# Fitting an antibody to a fructose transporter domain

How does an antibody cover a surface where greasy side chains sit among charges and exposed backbone? Burying hydrocarbon is favorable, but a polar group stripped of water needs a new partner. That is the problem posed by this site on the EIIB type-2 domain of the Escherichia coli fructose-specific PTS EIIB'BC component.

The target sequence: MKTLLIIDANLGQARAYMAKTLLGAAARKAKLEIIDNPNDAEMAIVLGDSIPNDSALNGKNVWLGDISRAVAHPELFLSEAKGHA

The starting antibody Fv: VH: QVQLQQSGPRLVRPSQTLSLTCAISGDSITKAFVYWSWIRQSPSRGLEWLGRTSVYRSVRNEYAVSVKSRITVNPDTSRNQFTLQLNSVTPEDTALYYCARTTSYSFTDLFRYWGQGTLVTVSS VL: QSALTQPASVSGSPGQSITISCTGTSSDDLGYAFVTWYQQHPDKAPKVLLYYDDKRSSGVSSRFSGSKSGNTASLTISGLQAEDQADYHCSSDSRNEAAVFGGGTKLTVL

Folding the sequences together gives this model.
């Protein structure tokens, strides 16, 4: 399933970096295809406080994820995200 | 099509402020999930990320450690542009300056959109 | 001084394979971050060649491949062609900065 992983612009650099590195490794293990083109994605995982109104999310299964949970348990977090699809 | 058009002076004297502008077309500076960056390139240091701004919901700026005390990146939402100000320049700030857009749709910062570049010379 | 270490130059003949290395530091260890490779022809901005260590951007030839082992990433170009003559830059996210870059590698096709 082609997925956007979206990190809220309001996160600090250290938290964003930790989320990127931990979830990147977990996504490879889970064989989750993370892409950077919204036109090709079926799903979006948003790490932040809310789901913004943005056309990139149109027609997608959008899941608002808790960044603390994502960095603490990245594989479980991605398994739960896939289940919501 | 996203396009980034740079403008600003190409000669700056030591101790002055380097100022460059990046005008955005085909996209909004307030777009969620994007960052607007300044990057420079010199023979001695190669590519060097300087700083970025994001203006979705609130303005958030981040700066490279090496220039943090001298740099400001200012968004201008009414003109759909952003600026670089680098204070107290020395000849070591001579470089080709780019503005660039990244997207937070990916795990890493991918600089896929770049301005045309502005060679700035710092010299007496 | 670059945060990531690349050789300054590499050369090869048409049809050969070459490899460009990119090594992190203890503070920017590439084993914990994804590596991006940029290709830059003269007088042009860099363009994303590979990202996520080994994923090719759309339209990039399969002659370009990436790998990473521990703190070292590698870009391999097989079947070298004259148009591959360019500068190549590696990059990664950093804890304290949006991106750090290698010093760049000039590839000469003989």
């Amino acid at each position: 399933m082609k997925t956007l992983l979206i990190i809220d612009a309001n996160l600090g650099q250290a938290r964003a970096y930790m989320a990127k590195t931990l979830l990147g490794a977990a996504a490879r293990k889970a064989k989750l295809e993370i892409i950077d083109n919204p036109n090709d994605a079926e799903m979006a995982i948003v790490l932040g406080d809310s789901i913004p109104n943005d056309s990139a999310l149109n027609g997608k299964n959008v899941w608002l994820g808790d960044i603390s949970r994502a960095v603490a348990h990245p594989e479980l977090f991605l398994s739960e995200a896939k289940g919501h699809a | 099509q996203v396009q980034l058009q740079q403008s600003g002076p190409r000669l700056v004297r030591p101790s002055q402020t380097l100022s460059l502008t990046c005008a955005i077309s085909g996209d909004s500076i307030t777009k969620a999930f994007v960052y607007w960056s300044w990057i420079r390139q010199s023979p001695s240091r190669g590519l060097e990320w300087l700083g970025r701004t994001s203006v979705y919901r609130s303005v958030r700026n981040e700066y490279a450690v090496s220039v943090k005390s001298r740099i400001t990146v200012n968004p201008d939402t009414s003109r759909n542009q952003f600026t670089l100000q680098l204070n107290s320049v020395t000849p070591e700030d001579t470089a080709l300056y780019y503005c660039a857009r990244t997207t937070s749709y990916s795990f890493t910062d991918l600089f896929r959109y770049w301005g045309q570049g502005t060679l700035v010379t710092v010299s007496s | 001084q670059s945060a990531l270490t690349q050789p300054a130059s590499v050369s090869g003949s048409p049809g050969q394979s070459i490899t460009i290395s990119c090594t992190g530091t203890s503070s920017d260890d590439l084993g914990y971050a994804f590596v991006t490779w940029y290709q830059q022809h003269p007088d042009k901005a860099p363009k994303v060649l590979l990202y996520y260590d080994d994923k090719r951007s759309s339209g990039v030839s399969s002659r370009f491949s990436g790998s990473k082992s521990g703190n070292t990433a590698s870009l391999t170009i097989s079947g070298l062609q004259a148009e591959d003559q360019a500068d190549y830059h590696c990059s990664s996210d950093s804890r304290n900065e949006a991106a750090v870059f290698g010093g760049g590698t000039k590839l000469t096709v003989l």

Numbering is sequential along each chain, and binder residues are marked VH or VL. Every structure and outcome here is computed, and none has been checked by experiment.

## Round 1: VH Y105D and L110H

What happens when the third VH loop takes Y105D and L110H? Predicted affinity decreases sharply.

VH Y105 originally lies against target L4, I6, P38 and A56, and VH L110 against target D36. The variant cannot be placed reliably, so its contacts are unknown. Aspartate plausibly suits that nonpolar patch poorly, though either edit could be responsible. The start remains the running best.

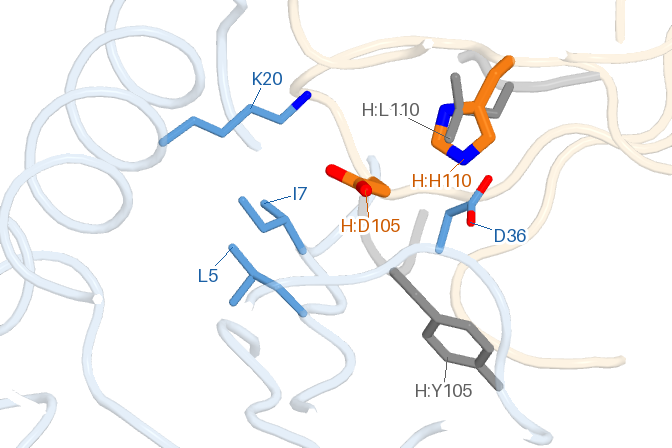
VH Y105D and L110H near target L5, I7, K20 and D36, with the old binder overlaid on the new pose, old side chains gray, new ones orange and target residues blue. Each close-up shows one of several predicted models, with close polar atoms joined by dashes; the text goes by what most predictions agree on, which may be fewer bonds.

## Round 2: VH F107N and VL S94L

How does VH F107N fare with VL S94L? The pair is far less likely to bind, by the model, and is dropped.

Beforehand, VH F107 rests on target L5 and I34, and the VL S94 backbone hydrogen-bonds to target Q13. Again, no dependable pose emerges. A small amide may be a poor substitute for a ring among hydrocarbons, but the bulkier leucine could also contribute.

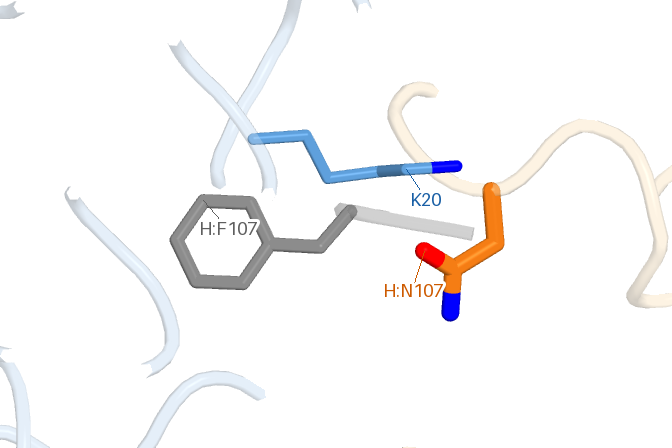
VH F107N near target K20, with the old binder overlaid on the new pose.

## Round 3: VH S104M, VL E97H and VL A98L

What comes of combining VH S104M with VL E97H and A98L? The variant underperforms in silico and is set aside.

VH M104 reaches target A9, where serine had no steady partner. VL L98 turns a glancing contact with target Q13 into packing, and VL H97 keeps the backbone bond to that residue. However, VH R52 loses its hydrogen bond to target Q13, while VH A32 and Y105 leave target P52 and I6, respectively. The added bulk may unsettle the wider fit.

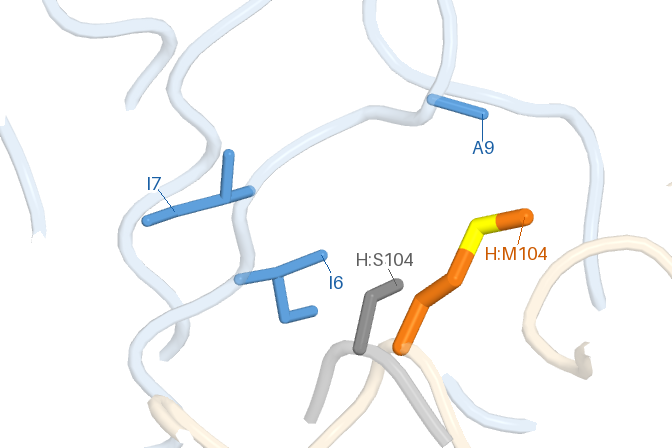
VH S104M beside target I6, I7 and A9.

## Round 4: VH Y35W, VH R60N and VL K55R

Where do VH Y35W, VH R60N and VL K55R lead? Predicted affinity increases, and all three carry forward.

VH W35 covers target A9 as tyrosine did, with a broader ring. VH N60 touches target A9 and hydrogen-bonds to N10, whose backbone the arginine had engaged. VL R55 trades lysine's salt bridge with target E33 for a bond to the I34 backbone. VH Y105 and S106 also gain backbone pairing with target L5. Better-satisfied backbone groups may help, but no edit is isolated.

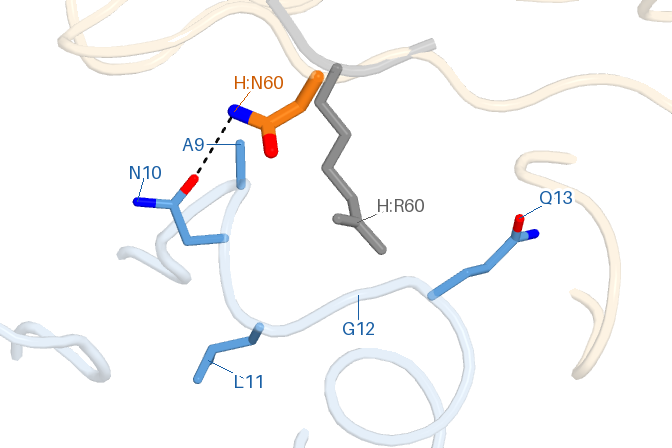
VH R60N beside target A9 through Q13.

## Round 5: VL S94T and N96D

Do VL S94T and N96D change the picture? They prove slightly superior by the score and join the running best.

The backbone hydrogen bond to target Q13 shifts from VL position 96 to 94, leaving VL D96 only grazing it. VL R95 also settles against target A14. Branched threonine might subtly reshape the loop, although the aspartate could matter as much.

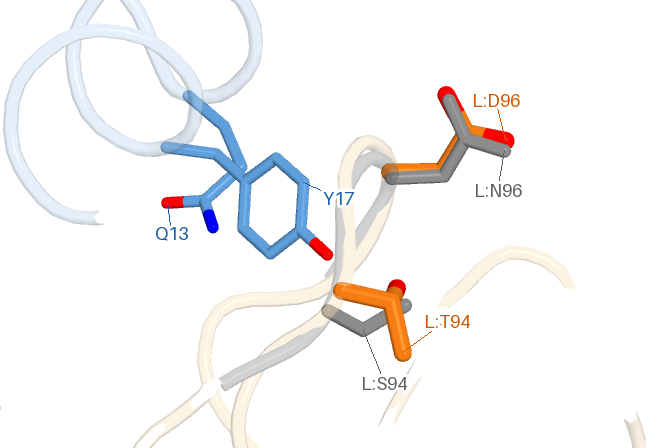
VL S94T and N96D near target Q13 and Y17.

## Round 6: VL F34E and R95I

What is the effect of VL F34E with R95I? Predicted affinity is essentially unchanged, so the running best stands.

VL F34 lies over target G24, whereas glutamate merely brushes K20, G24 and R28, forming no salt bridge. VL I95 preserves arginine's contacts with target A14 and Y17, suggesting that this packing needs no positive charge.

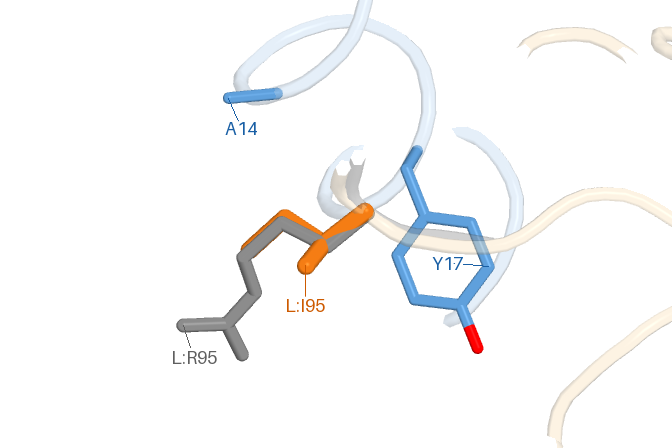
VL R95I beside target A14 and Y17.

## Round 7: VH D109Q and VL R95T

What if VH D109Q and VL R95T each remove a charge? The design performs about equally in silico, and neither edit is kept.

By now VH D109 only skims target K20, and glutamine finds no lasting contact, so there may be little to lose. VL T95 keeps target Y17 but gives up A14. Elsewhere, VH R57 gains a salt bridge with target D49 while VH Y56 leaves target P52, changes that may offset each other.

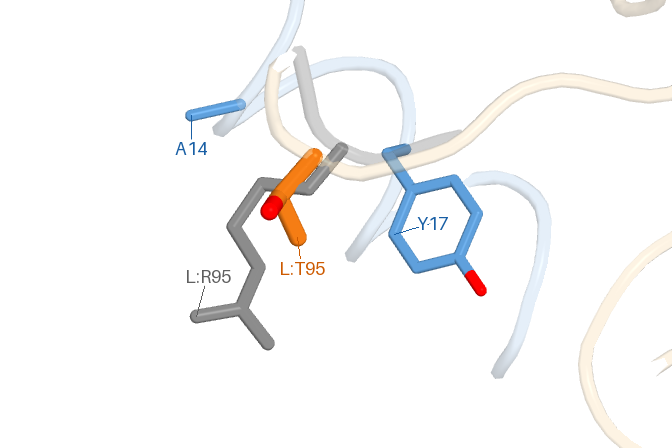
VL R95T near target A14 and Y17.

## Round 8: VH F107L and VL Y32D

How does the design respond to VH F107L and VL Y32D? It outperforms the running best in silico and replaces it.

VH F107 spans target L5, K20, L23, G24, A27 and I34, of which leucine retains K20, G24 and I34. Backbone pairing moves too: VH Y105 and S106 release target L5, and VH S104 pairs with target I7. A smaller, still nonpolar side chain may let the loop sit differently. VL D32, like the tyrosine before it, stays at the fringe near target T21, but its contribution cannot be separated.

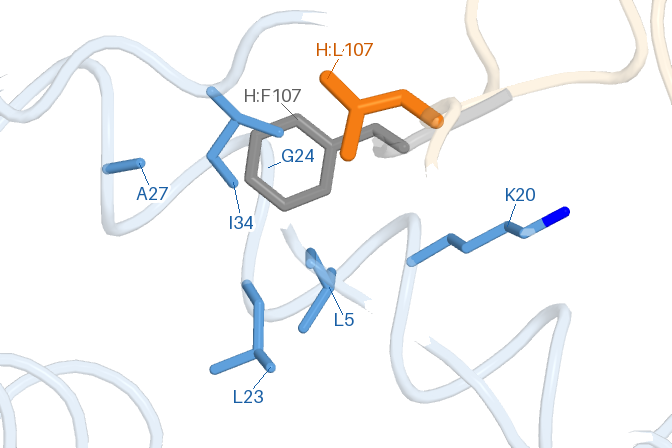
VH F107L among target L5, K20, L23, G24, A27 and I34.

## Round 9: VH N60R and VL R95I

What follows from VH N60R alongside VL R95I? The result is inferior by the score and is discarded.

VH R60 hydrogen-bonds to the target A9 backbone in place of asparagine's packing. VL I95 still meets target A14 and Y17, but lacks the backbone bond that VL R95 now makes with A14. VL R55 also loses a salt bridge it has formed with target E33. Since VL R95I was tolerated in round 6, the long VH arginine is a suspect, though the background differs.

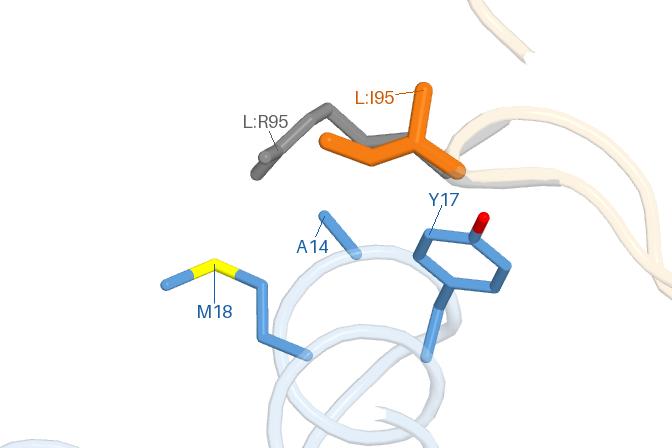
VL R95I beside target A14, Y17 and M18.

## Round 10: VH N60Y and VL T94S

Does VH N60Y with VL T94S shift the balance? By the model, binding is about as likely as before, and the running best stays.

VH Y60 extends the packing from target A9 to N10, and VL S94 preserves the backbone bond to target Q13. There appears to be room for a ring at VH 60, and the VL bond survives without threonine's methyl group.

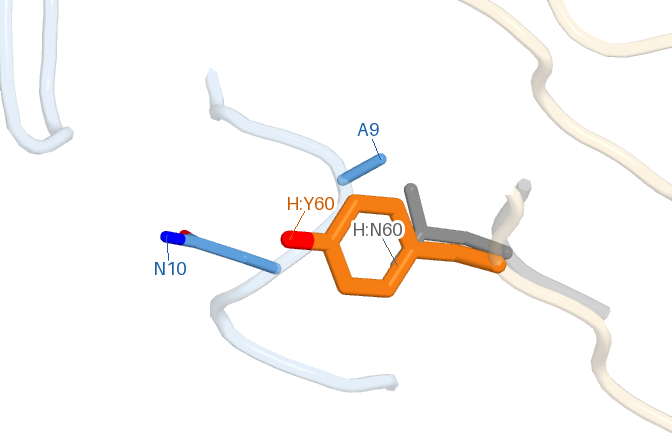
VH N60Y beside target A9 and N10.

## Round 11: VL F34L and R55K

How do VL F34L and R55K compare with the running best? Predicted affinity decreases, and both are left behind.

VL F34 covers target G24 and R28, while leucine hardly reaches R28. VL K55 keeps the salt bridge with target E33 but loses the bond to the I34 backbone. Arginine's branched tip can serve several partners more readily than lysine's amine. That may matter here, since losing the VL F34 ring was tolerated in round 6, but neither edit is tested alone.

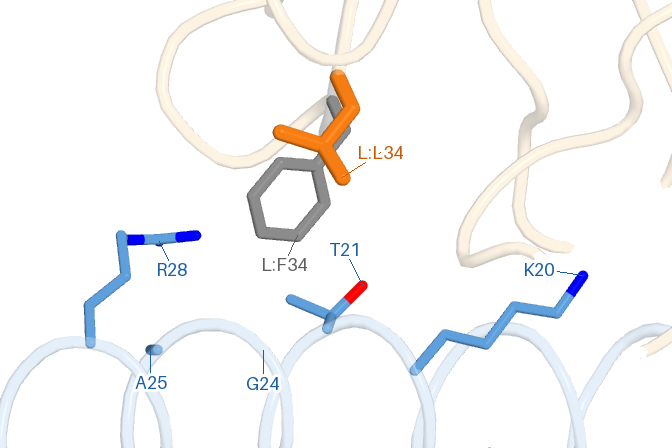
VL F34L near target K20, T21, G24, A25 and R28.

## Round 12: VH W35Y and VL R95E

What do VH W35Y and VL R95E bring? The model rates this variant less likely to bind, so it is not retained.

VH Y35 still touches target A9. VL E95 stays against target A14 and Y17 but loses the backbone bond to A14, and VH F33 withdraws from target D54 and A56. The smaller ring, the charge reversal or both could be responsible.

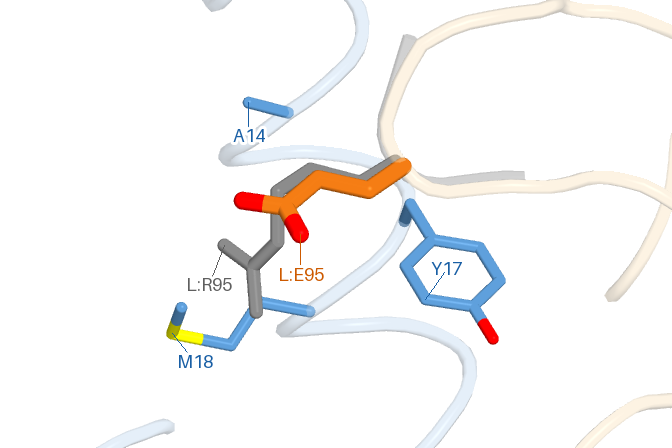
VL R95E beside target A14, Y17 and M18.

## Round 13: VH W35Y and VL T94S

And if VH W35Y comes with VL T94S instead? This pair also underperforms in silico, leaving the running best intact.

VH Y35 keeps target A9 and VL S94 keeps its bond to target Q13, so local contacts explain little. Farther away, VH S104 loses its pairing with target I7. With VL T94S tolerated in round 10, the pattern suggests a preference for tryptophan at VH 35 without isolating it.

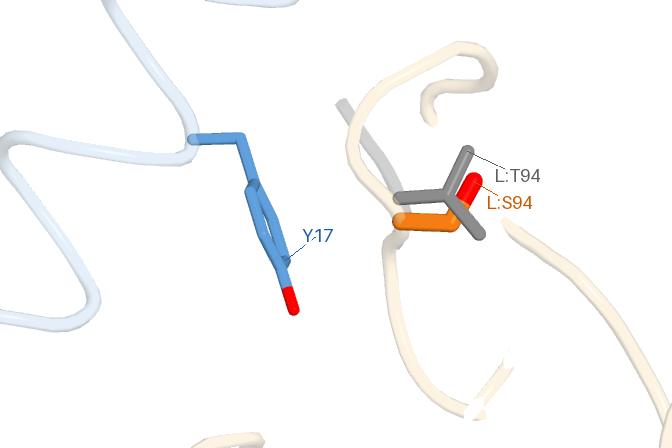
VL T94S near target Y17.

## Round 14: VH K31R and T108S

What difference do VH K31R and T108S make? Predicted affinity increases slightly, and both are kept.

VH R31 forms a salt bridge with target D54, which lysine only grazed. VH S108, like threonine, scarcely meets target K20, but VH D109 and VL D93 both regain salt bridges to that lysine. Improved charge pairing is a plausible explanation for the pair's small gain.

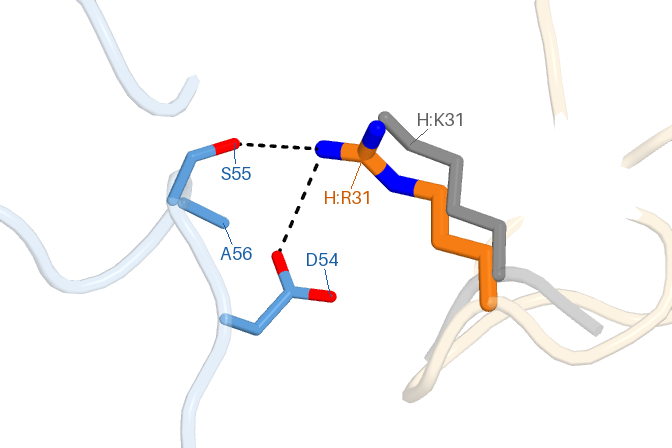
VH K31R beside target D54, S55 and A56.

## The design with all retained edits

The round 14 design is the overall best, far superior to the start by the score, with a confidently predicted interface. It carries VH K31R, Y35W, R60N, F107L and T108S, plus VL Y32D, K55R, S94T and N96D.

Its sequence: VH: QVQLQQSGPRLVRPSQTLSLTCAISGDSITRAFVWWSWIRQSPSRGLEWLGRTSVYRSVNNEYAVSVKSRITVNPDTSRNQFTLQLNSVTPEDTALYYCARTTSYSLSDLFRYWGQGTLVTVSS VL: QSALTQPASVSGSPGQSITISCTGTSSDDLGDAFVTWYQQHPDKAPKVLLYYDDRRSSGVSSRFSGSKSGNTASLTISGLQAEDQADYHCSSDTRDEAAVFGGGTKLTVL

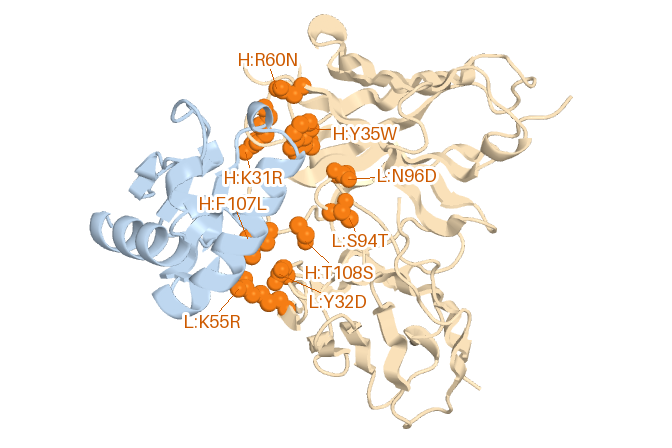
The whole final complex, with the target pale blue, the binder pale orange and side chains that differ from the start as orange spheres.

## What this target wants

The predictions favor nonpolar cover at the center: aromatic VH F33 over target I6, P52 and L57, aromatic VH Y105 over target L4, I6 and P38, and VH L107 against target G24 and I34. They also lean toward VH W35 beside target A9, and a small VH S104 whose backbone pairs with target I7.

Around that center, they favor matched charges: VH R31 with target D54, VH R112 with target D36, VL R55 with target E33, and VH D109 and VL D93 with target K20. VH 60 appears to accept asparagine or tyrosine, while VL 95 keeps touching target Y17 with varied side chains.

Because edits always come in groups, the cautions are inferences. The predictions argue most strongly against combinations that put small polar residues at VH 105 or 107, and more moderately against those with added bulk at VH 104 and VL 98, tyrosine at VH 35, arginine at VH 60 or lysine at VL 55.